The target was a bacterial amidohydrolase-related domain-containing protein.

Target sequence: MIEFDMPGTIHASSTFNPAHHVTASHYIAQHHSAGVEILGSRVFQDFPNLKIIISHGGGAIPYQWSRHRGSHVMLGLELFEDAARRVYRDMAIYDQESMEMLIKRVSVDNVLFATEMFGAVNAIDPQTGRSFEDVRSLFDAIDWLSDEDRQKIYEGNARKVYGGRLPSAS

Starting minibinder sequence: PSRDNMQVMIILFSNLTARAEGGHFSDDDYDAVLSRARAASDDELMDRRRDVKSELREYAEEDPRYGGIYDFIIQNFAN

Predicted complex (target, then binder):
């Protein structure tokens, strides 16, 4: 398991609209939008060693996959699926079916177990009795991943993204 | 942060600023920002990084459209 040190606060992700829950609406939509912007940009061509993480699975990108594929064709951009495999996604998405969809869309090679261990969903799920943030139990329940794939997601991919800055996992 | 990360941060912030002001961020705009960032010294990039972080924080405090984008940019390019 990879522990990620958060250098700042989440305060900058807040909304001025008190009718919206910050972490469930505007924050996720902005990660989605930032992801789409960078996947359509030239930065990976001009910076070939660039490593990018789109937090929270990249928002709704895995769910709206074909819409984004169509947009890249319409705009004459790199095929979306190729662009999408230039970035990494974390699995702070709190749902097993969503984790499975993410992995199938982008490949086990582009997913990190978690880069943020503390989020704004600090509650117990009344259906399971477990914390919504117990992402490990949800991930461990995915039964079609090999031991090698689990090692990539738990550790190997983070070593590719952070390199020598990553503390030893063991 | 690496020179590449600071340079990408500057490019992404310039794109964000142009769009927020109702403008466009053309290929020529991209090329100009990239060229200037490539020519900048480490000290100039660090100064610009500090300014961009401060401006993004102000945007995020005033307008919810920038909160997640602030975190995305800071997480990937400024720490």
């Amino acid at each position: 398991m990879i522990e990620f040190d958060m250098p700042g606060t989440i305060h900058a992700s807040s909304t001025f609209n008190p009718a919206h829950h910050v972490t469930a609406s505007h924050y996720i939509a902005q990660h989605h939008s930032a992801g789409v912007e960078i996947l359509g940009s030239r930065v990976f061509q001009d910076f070939p060693n660039l490593k990018i993480i789109i937090s929270h699975g990249g928002g709704a990108i895995p769910y709206q996959w074909s819409r984004h594929r169509g947009s890249h064709v319409m705009l004459g951009l790199e095929l979306f699926e190729d662009a999408a495999r230039r970035v990494y996604r974390d699995m702070a998405i709190y749902d097993q079916e969503s984790m499975e969809m993410l992995i199938k869309r982008v490949s086990v090679d582009n997913v990190l177990f978690a880069t943020e261990m503390f989020g704004a969903v600090n509650a117990i799920d009344p259906q399971t009795g477990r914390s919504f943030e117990d992402v490990r139990s949800l991930f461990d329940a995915i039964d079609w991943l090999s031991d090698e794939d689990r090692q990539k997601i738990y550790e190997g991919n983070a070593r590719k993204v952070y390199g020598g800055r990553l503390p030893s996992a063991s | 942060p690496s020179r590449d990360n600071m340079q990408v941060m500057i490019i992404l912030f310039s794109n964000l600023t142009a769009r927020a002001e109702g403008g466009h961020f053309s290929d020529d705009d991209y090329d100009a920002v990239l060229s200037r960032a490539r020519a900048a010294s480490d000290d100039e990039l660090m100064d610009r990084r500090r300014d961009v972080k401060s401006e993004l924080r102000e945007y995020a405090e005033e307008d919810p459209r920038y909160g997640g984008i602030y975190d995305f940019i800071i997480q990937n390019f400024a720490n």

All structures and binding changes described here were predicted by computation, and none was measured.

The first candidate carried R65K, in helix 4 of the binder, where Arg65 hydrogen-bonded through its backbone to the target's Gln30. With R65K in place, predicted binding stayed about level, and the starting sequence remained the working design. Lys65 kept the positive charge but had no consistent contact with the target, which suggested that neither the arginine side chain nor that backbone bond contributed much.

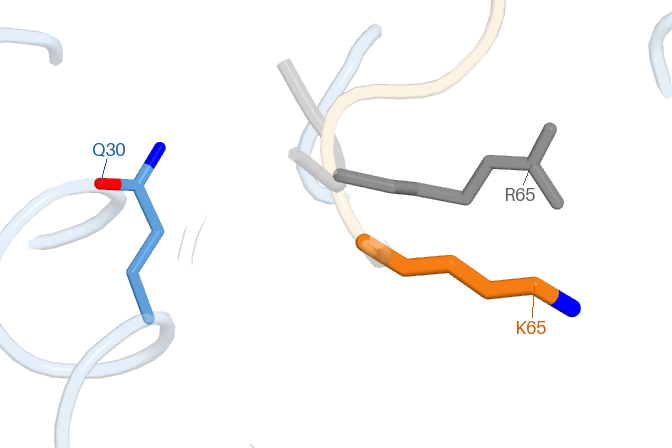
R65K beside the target's Gln30, with the old side chain in gray, the new one in orange and target residues in blue. In every panel, a dashed line is a polar contact in that particular model; a bond that most other predictions lack is treated as absent in the text.

R65L replaced the same arginine, backbone-bonded to the target's Gln30, with an uncharged, hydrophobic residue. Once it was in the sequence, modelled affinity was essentially unchanged, and the edit was set aside. Leu65 only grazed the target's Gln30 and Ser33. In a shifted pose, the binder's Asp27 and Tyr30 gained bonds to the target's Arg42, while the binder's Asp71 and Gln75 lost theirs to the target's Tyr27 and Ser55. These changes may have offset each other.

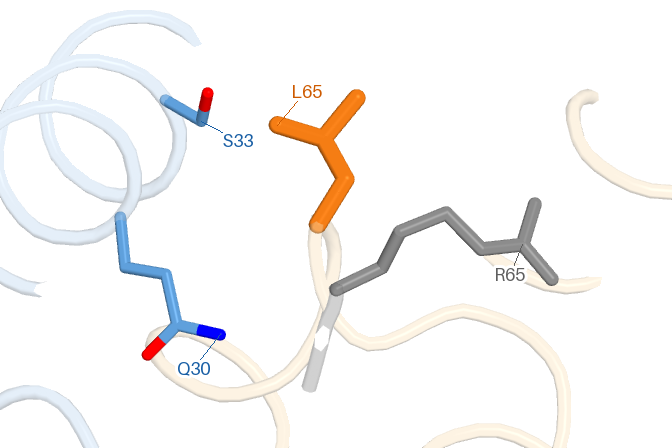
R65L with the target's Gln30 and Ser33.

The next candidate combined V8H and G67H. Val8, in helix 1, rested against the target's Phe47 and Leu50, while Gly67, in helix 4, only brushed the target's Gln30. The affinity prediction was a decline from the working design, so neither edit was kept. The binder could not be placed on the target with confidence. A larger, polar histidine plausibly suited the hydrophobic patch less well than valine, but the two edits could not be separated.

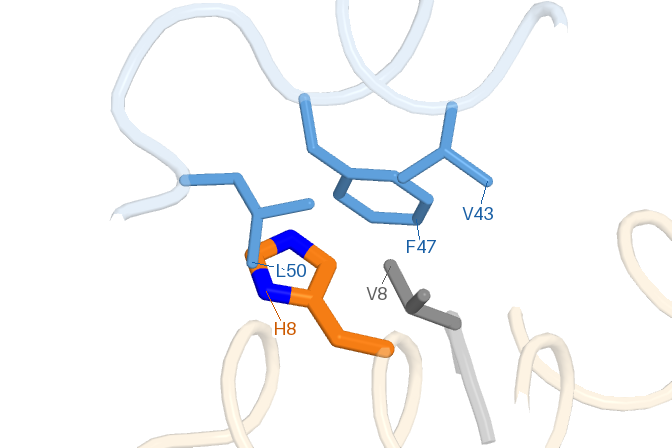
V8H with the target's Val43, Phe47 and Leu50.

E62F put an aromatic ring in helix 3, where Glu62 made glancing contact with the target's Phe16. With E62F in place, computed binding held roughly steady, and the working design stood. Phe62 found no lasting partner, so lying near a target ring was apparently not enough to produce stacking. The pose moved much as it had with R65L, gaining bonds to the target's Arg42 and losing those to its Tyr27 and Ser55.

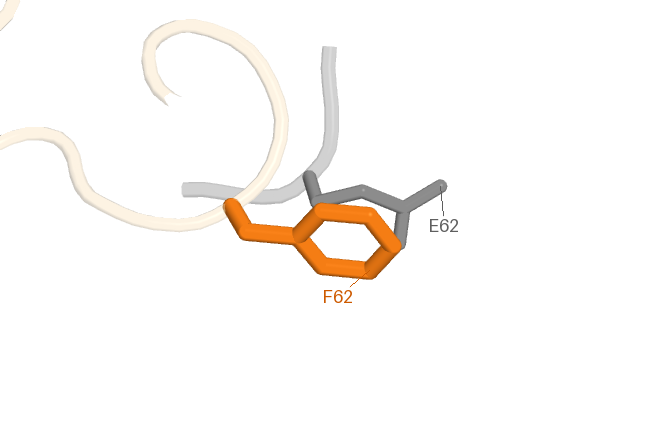
E62F, with the old binder laid onto the new pose and no target residue near enough to draw.

G67A added a methyl group to the helix 4 glycine that lay at the fringe of the target's Gln30. Once G67A was in the sequence, predicted affinity was about the same, and the edit was not carried forward. Ala67 leaned against the target's Tyr27. The position had room for a small side chain, but the added contact seemed too peripheral to matter.

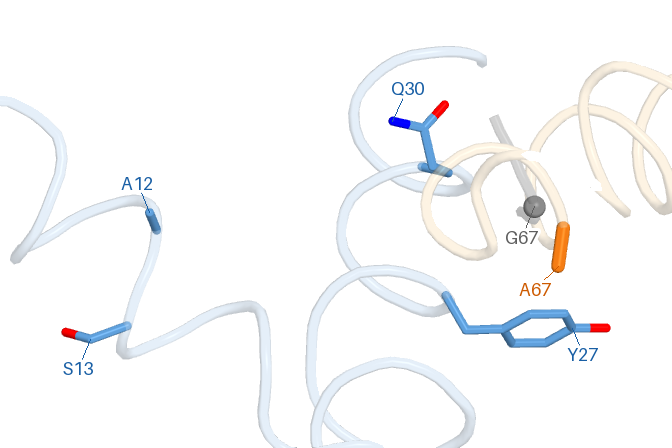
G67A with the target's Ala12, Ser13, Tyr27 and Gln30.

D27A removed a negative charge from helix 2, where Asp27 only just reached the target's Arg42. The affinity prediction showed no real departure from the working design, which was retained. The pose shifted, and Ala27 was as loosely associated with that arginine as the aspartate had been. The salt bridge that Asp27 formed in some other candidates was therefore probably dispensable.

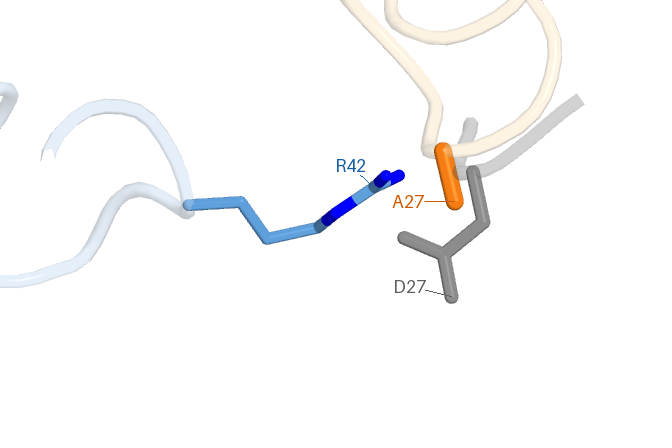
D27A beside the target's Arg42.

L34W and I69Q were tried together. Leu34, in helix 2, lay against the target's Asp46 and Phe47, and Ile69, in helix 4, against the target's Gln30. With both edits in place, predicted binding fell, and they were dropped. Trp34 kept the leucine's partners, and Gln69 hydrogen-bonded to the target's Ser33. The binder shifted, gaining contacts with the target's Arg42 and Val43. However, its Val8 left the target's Leu50, and its Arg38 and Asp71 lost hydrogen bonds to the target's Asp46 and Tyr27. The bulk of tryptophan or the polarity of glutamine could each have disturbed the fit.

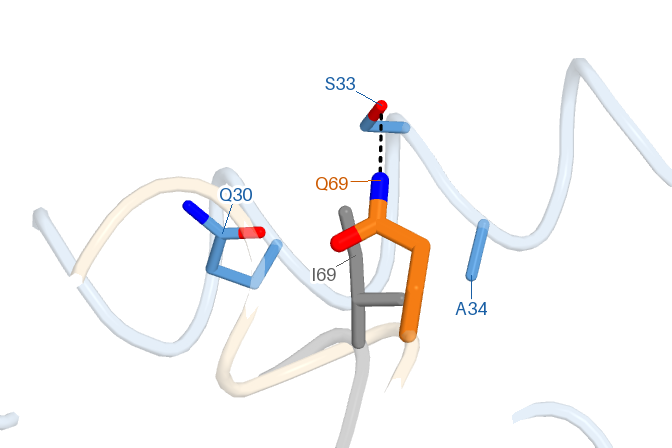
I69Q with the target's Gln30, Ser33 and Ala34.

S14N changed a helix 1 serine that had no consistent contact with the target. Once S14N was in the sequence, modelled affinity was higher, and this candidate became the working design. Asn14 did not engage the target either, but the pose shifted. The binder's Leu16 now sat against the target's Ala34 and Glu37, and the binder's Arg19 packed against that same glutamate. The benefit thus appeared indirect, through a better seating of helix 1, although the contacts did not explain why asparagine brought it about.

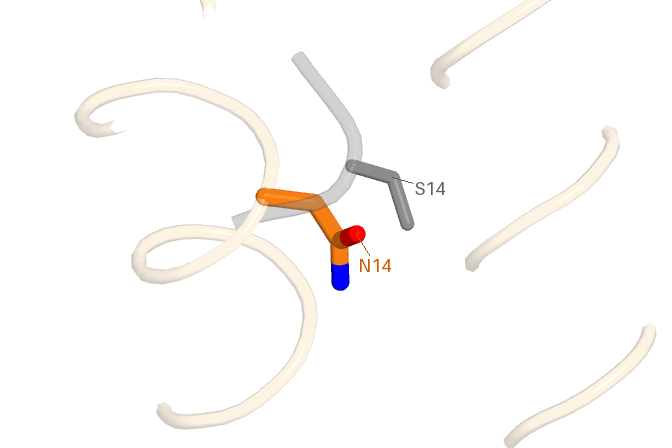
S14N, with no target residue close enough to be drawn.

The next candidate paired Y30M with Q75Y. Tyr30, in helix 2, lay across the target's Arg42, Val43 and Asp46 and hydrogen-bonded to the aspartate. Gln75, in helix 4, touched the target's Ile53 and hydrogen-bonded to its Ser55 and Thr115. The affinity prediction was a steep decline from the working design, and the pair was discarded. No reliable pose emerged. Methionine lacks the ring and hydroxyl of tyrosine, and tyrosine cannot reproduce the compact amide of glutamine, so either edit or both may have removed an anchor.

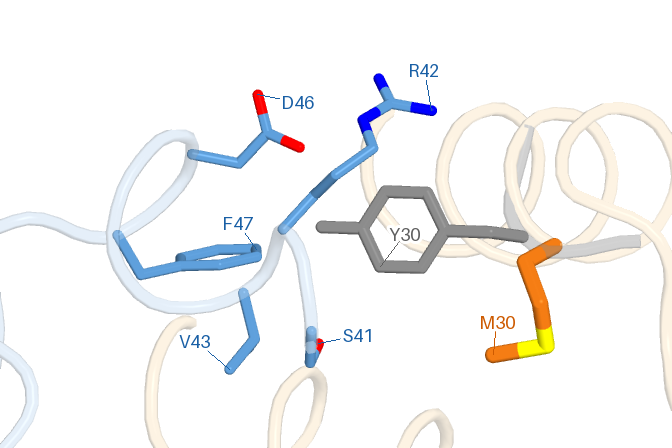
Y30M, with the variant laid onto the earlier design's pose beside the target's Ser41, Arg42, Val43, Asp46 and Phe47.

R19V was then combined with R65K. Arg19, in helix 1, lay along the target's Glu37 and formed a salt bridge with it, while Arg65 had its backbone bond to the target's Gln30. With these edits in place, computed binding rose, and both joined S14N in the working design. In a shifted pose, Val19 still touched the glutamate, Lys65 kept the backbone bond, and the binder's Gln75 lost its hydrogen bond to the target's Thr115. R65K alone had been neutral, which pointed toward R19V, though that test preceded S14N. An exposed salt bridge often gains little over solvation by water, and a compact valine may have fitted more easily.

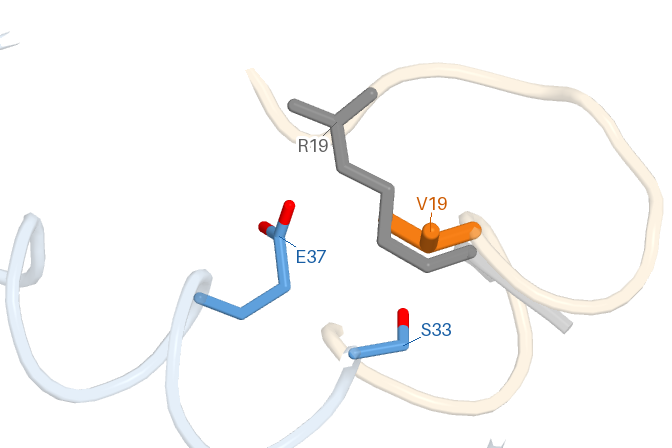
R19V with the target's Ser33 and Glu37.

V8K placed a charged residue where the binder's Val8 met the target's Phe47 and Leu50. Once V8K was in the sequence, predicted affinity was far lower, and valine was retained. The candidate had no dependable placement on the target. The likely cause was the cost of pushing a long, charged side chain into a hydrophobic patch. This agreed with the earlier candidate containing V8H, and here the loss could be assigned to position 8 alone.

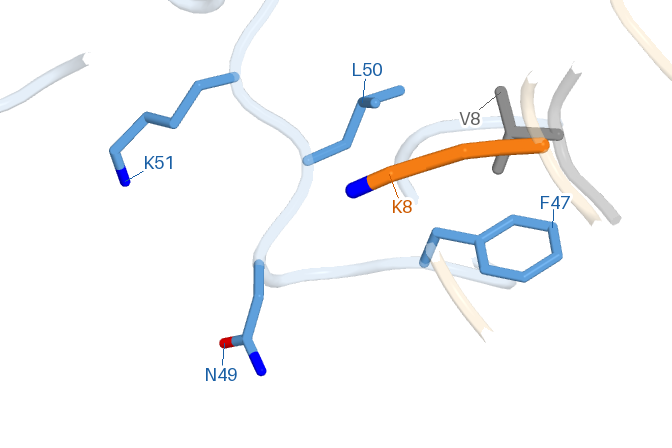
V8K with the target's Phe47, Asn49, Leu50 and Lys51.

L16F enlarged the helix 1 leucine that rested on the target's Ala34 and Glu37. The affinity prediction was a large drop from the working design, so leucine stayed. Phe16 made no steady contact, and the pose moved. The binder's Val19 came off the target's Glu37, and the binder's Pro64 lost its backbone bond to the target's Gln30. New packing by the binder's Lys65 and Phe72, on the target's His26 and Ala34, did not compensate. The rigid ring was probably the wrong size and shape for the space that leucine filled.

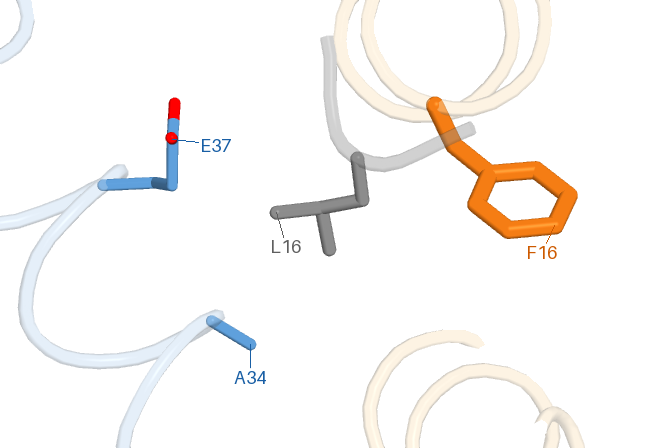
L16F with the target's Ala34 and Glu37.

N15A trimmed the neighbouring Asn15, which hydrogen-bonded to the target's Glu37. With N15A in place, modelled binding fell, and the edit was rejected. Ala15 had no stable contact with the target. Its methyl group could not donate a hydrogen bond and was presumably too short to offer packing instead.

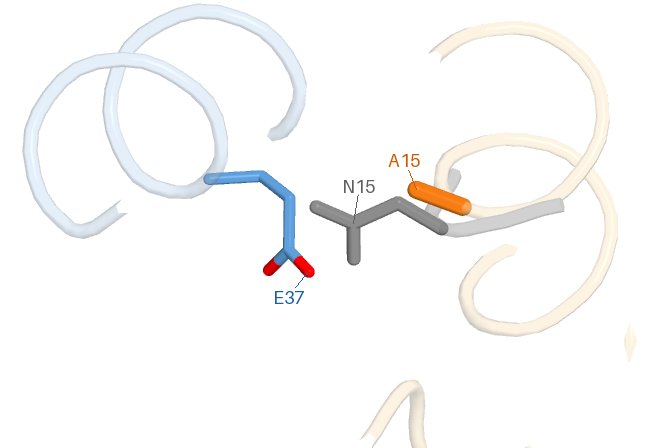
N15A beside the target's Glu37.

L12I swapped a helix 1 leucine, in contact with the target's Ile38, for its isomer. Once L12I was in the sequence, computed affinity was practically unchanged, and the working design kept leucine. Ile12 touched the same target residue, and the binder's Phe72 picked up contacts with the target's Ala34 and Ile54. The position seemed to accept either branching pattern in a hydrophobic side chain of this size.

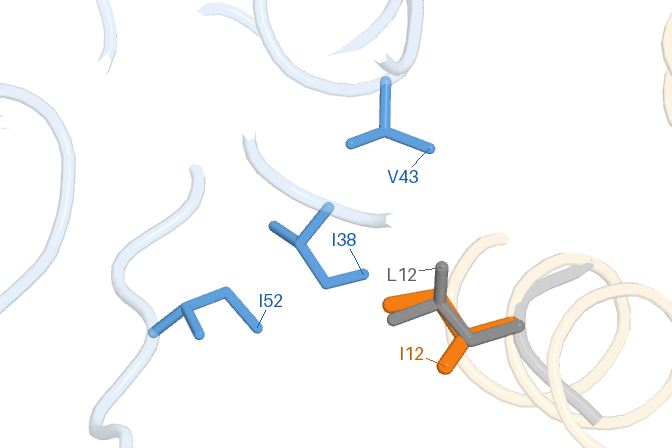
L12I with the target's Ile38, Val43 and Ile52.

N15L replaced Asn15, the hydrogen-bond donor to the target's Glu37, with a nonpolar residue of similar size. The affinity prediction was on a par with the working design, and the edit was not adopted. Leu15 packed against the glutamate, while a shift in pose took the binder's Leu16 off that residue and the binder's Phe77 off the target's Ile52. Read alongside N15A, this suggested that position 15 needed to reach the glutamate, and that packing could stand in for the hydrogen bond.

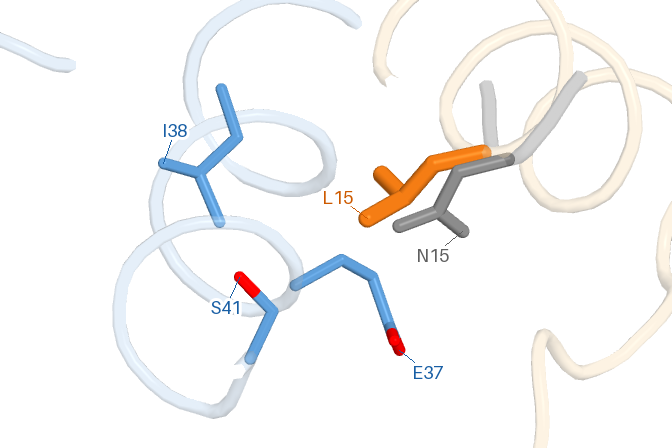
N15L with the target's Glu37, Ile38 and Ser41.

G68A added a methyl group in helix 4, where Gly68 hydrogen-bonded through its backbone to the target's Gln30. With G68A in place, predicted binding rose, and the edit entered the working design. Ala68 kept that bond and nestled against the target's Tyr27, Gln30 and His31. In helix 1, Ile11 gained contact with the target's Val43, Leu12 moved from the target's Ile38 to that valine, and Leu16 reached the target's Ile38. The methyl probably filled a small gap, and alanine may also have steadied the helix. The same substitution at position 67 had been neutral in the starting design, so the direction in which the methyl pointed seemed to matter.

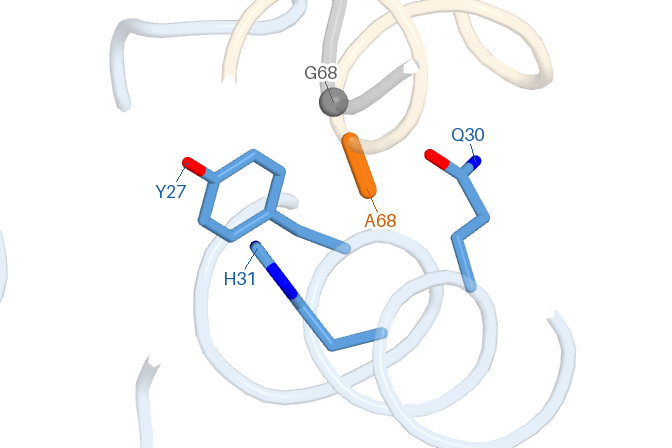
G68A with the target's Tyr27, Gln30 and His31.

K65Q removed the charge from the binder's Lys65, which by then only skimmed the target's Gln30. Once K65Q was in the sequence, expected affinity was about the same, and lysine stayed. Gln65 made faint contact with the target's His26 and Gln30, and the binder's Pro64 lost its backbone bond to the latter. As with the earlier single edits here, the side chain appeared to contribute little.

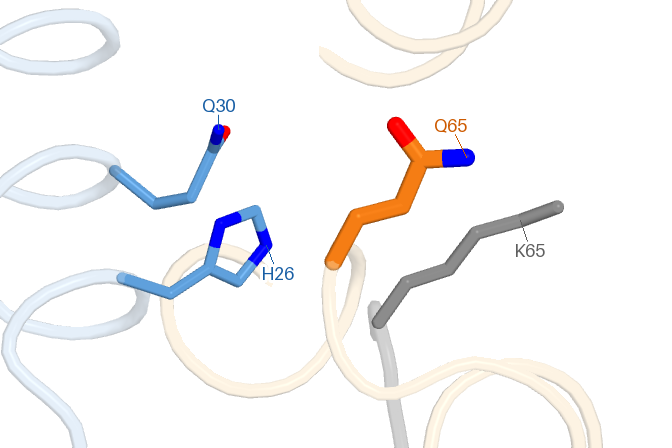
K65Q with the target's His26 and Gln30.

The best design overall carried S14N, R19V, R65K and G68A. It was predicted to bind far better than the starting minibinder, and its interface was modelled with confidence.

Final sequence: PSRDNMQVMIILFNNLTAVAEGGHFSDDDYDAVLSRARAASDDELMDRRRDVKSELREYAEEDPKYGAIYDFIIQNFAN

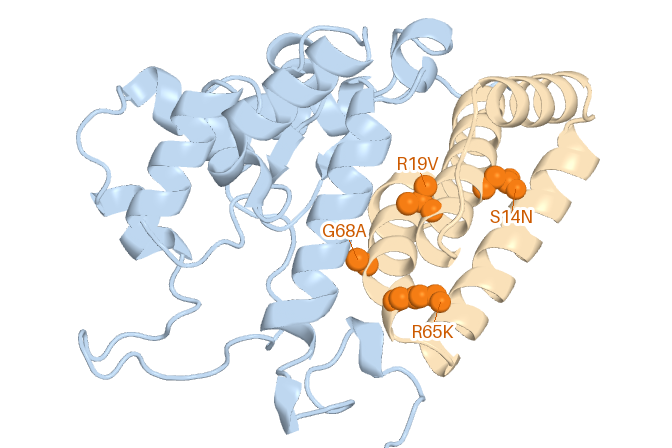
The whole final complex, with the target in pale blue, the binder in pale orange and the side chains that differ from the start as orange spheres.

Taken together, the predictions favored modestly sized aliphatic side chains along binder helix 1. Val8, Ile11 and Leu12 covered the target's hydrophobic patch of Val43, Phe47 and Leu50, and the binder's Leu16 fitted against the target's Ala34, Glu37 and Ile38. That glutamate did not need a salt bridge: valine served at binder position 19, with asparagine or leucine reaching it from position 15. Asparagine was favored over serine at position 14 despite making no direct contact.

In binder helix 4, the predictions favored alanine over glycine at position 68, facing the target's Tyr27, Gln30 and His31. The best model also retained the binder's Tyr30, Asp31 and Arg38 as polar partners for the target's Arg42 and Asp46, the binder's Phe72 and Phe77 against the target's Ile52, and the binder's Gln75 bonded to the target's Ser55 and Thr115, although none of these was edited alone.

The clearest things to avoid, by prediction, were lysine at binder position 8, a bulky ring at 16 and a side chain too short to reach the target at 15. The pairs Y30M with Q75Y, L34W with I69Q, and V8H with G67H were also disfavored, while single edits at the peripheral positions 27, 62, 65 and 67 made little difference to computed binding.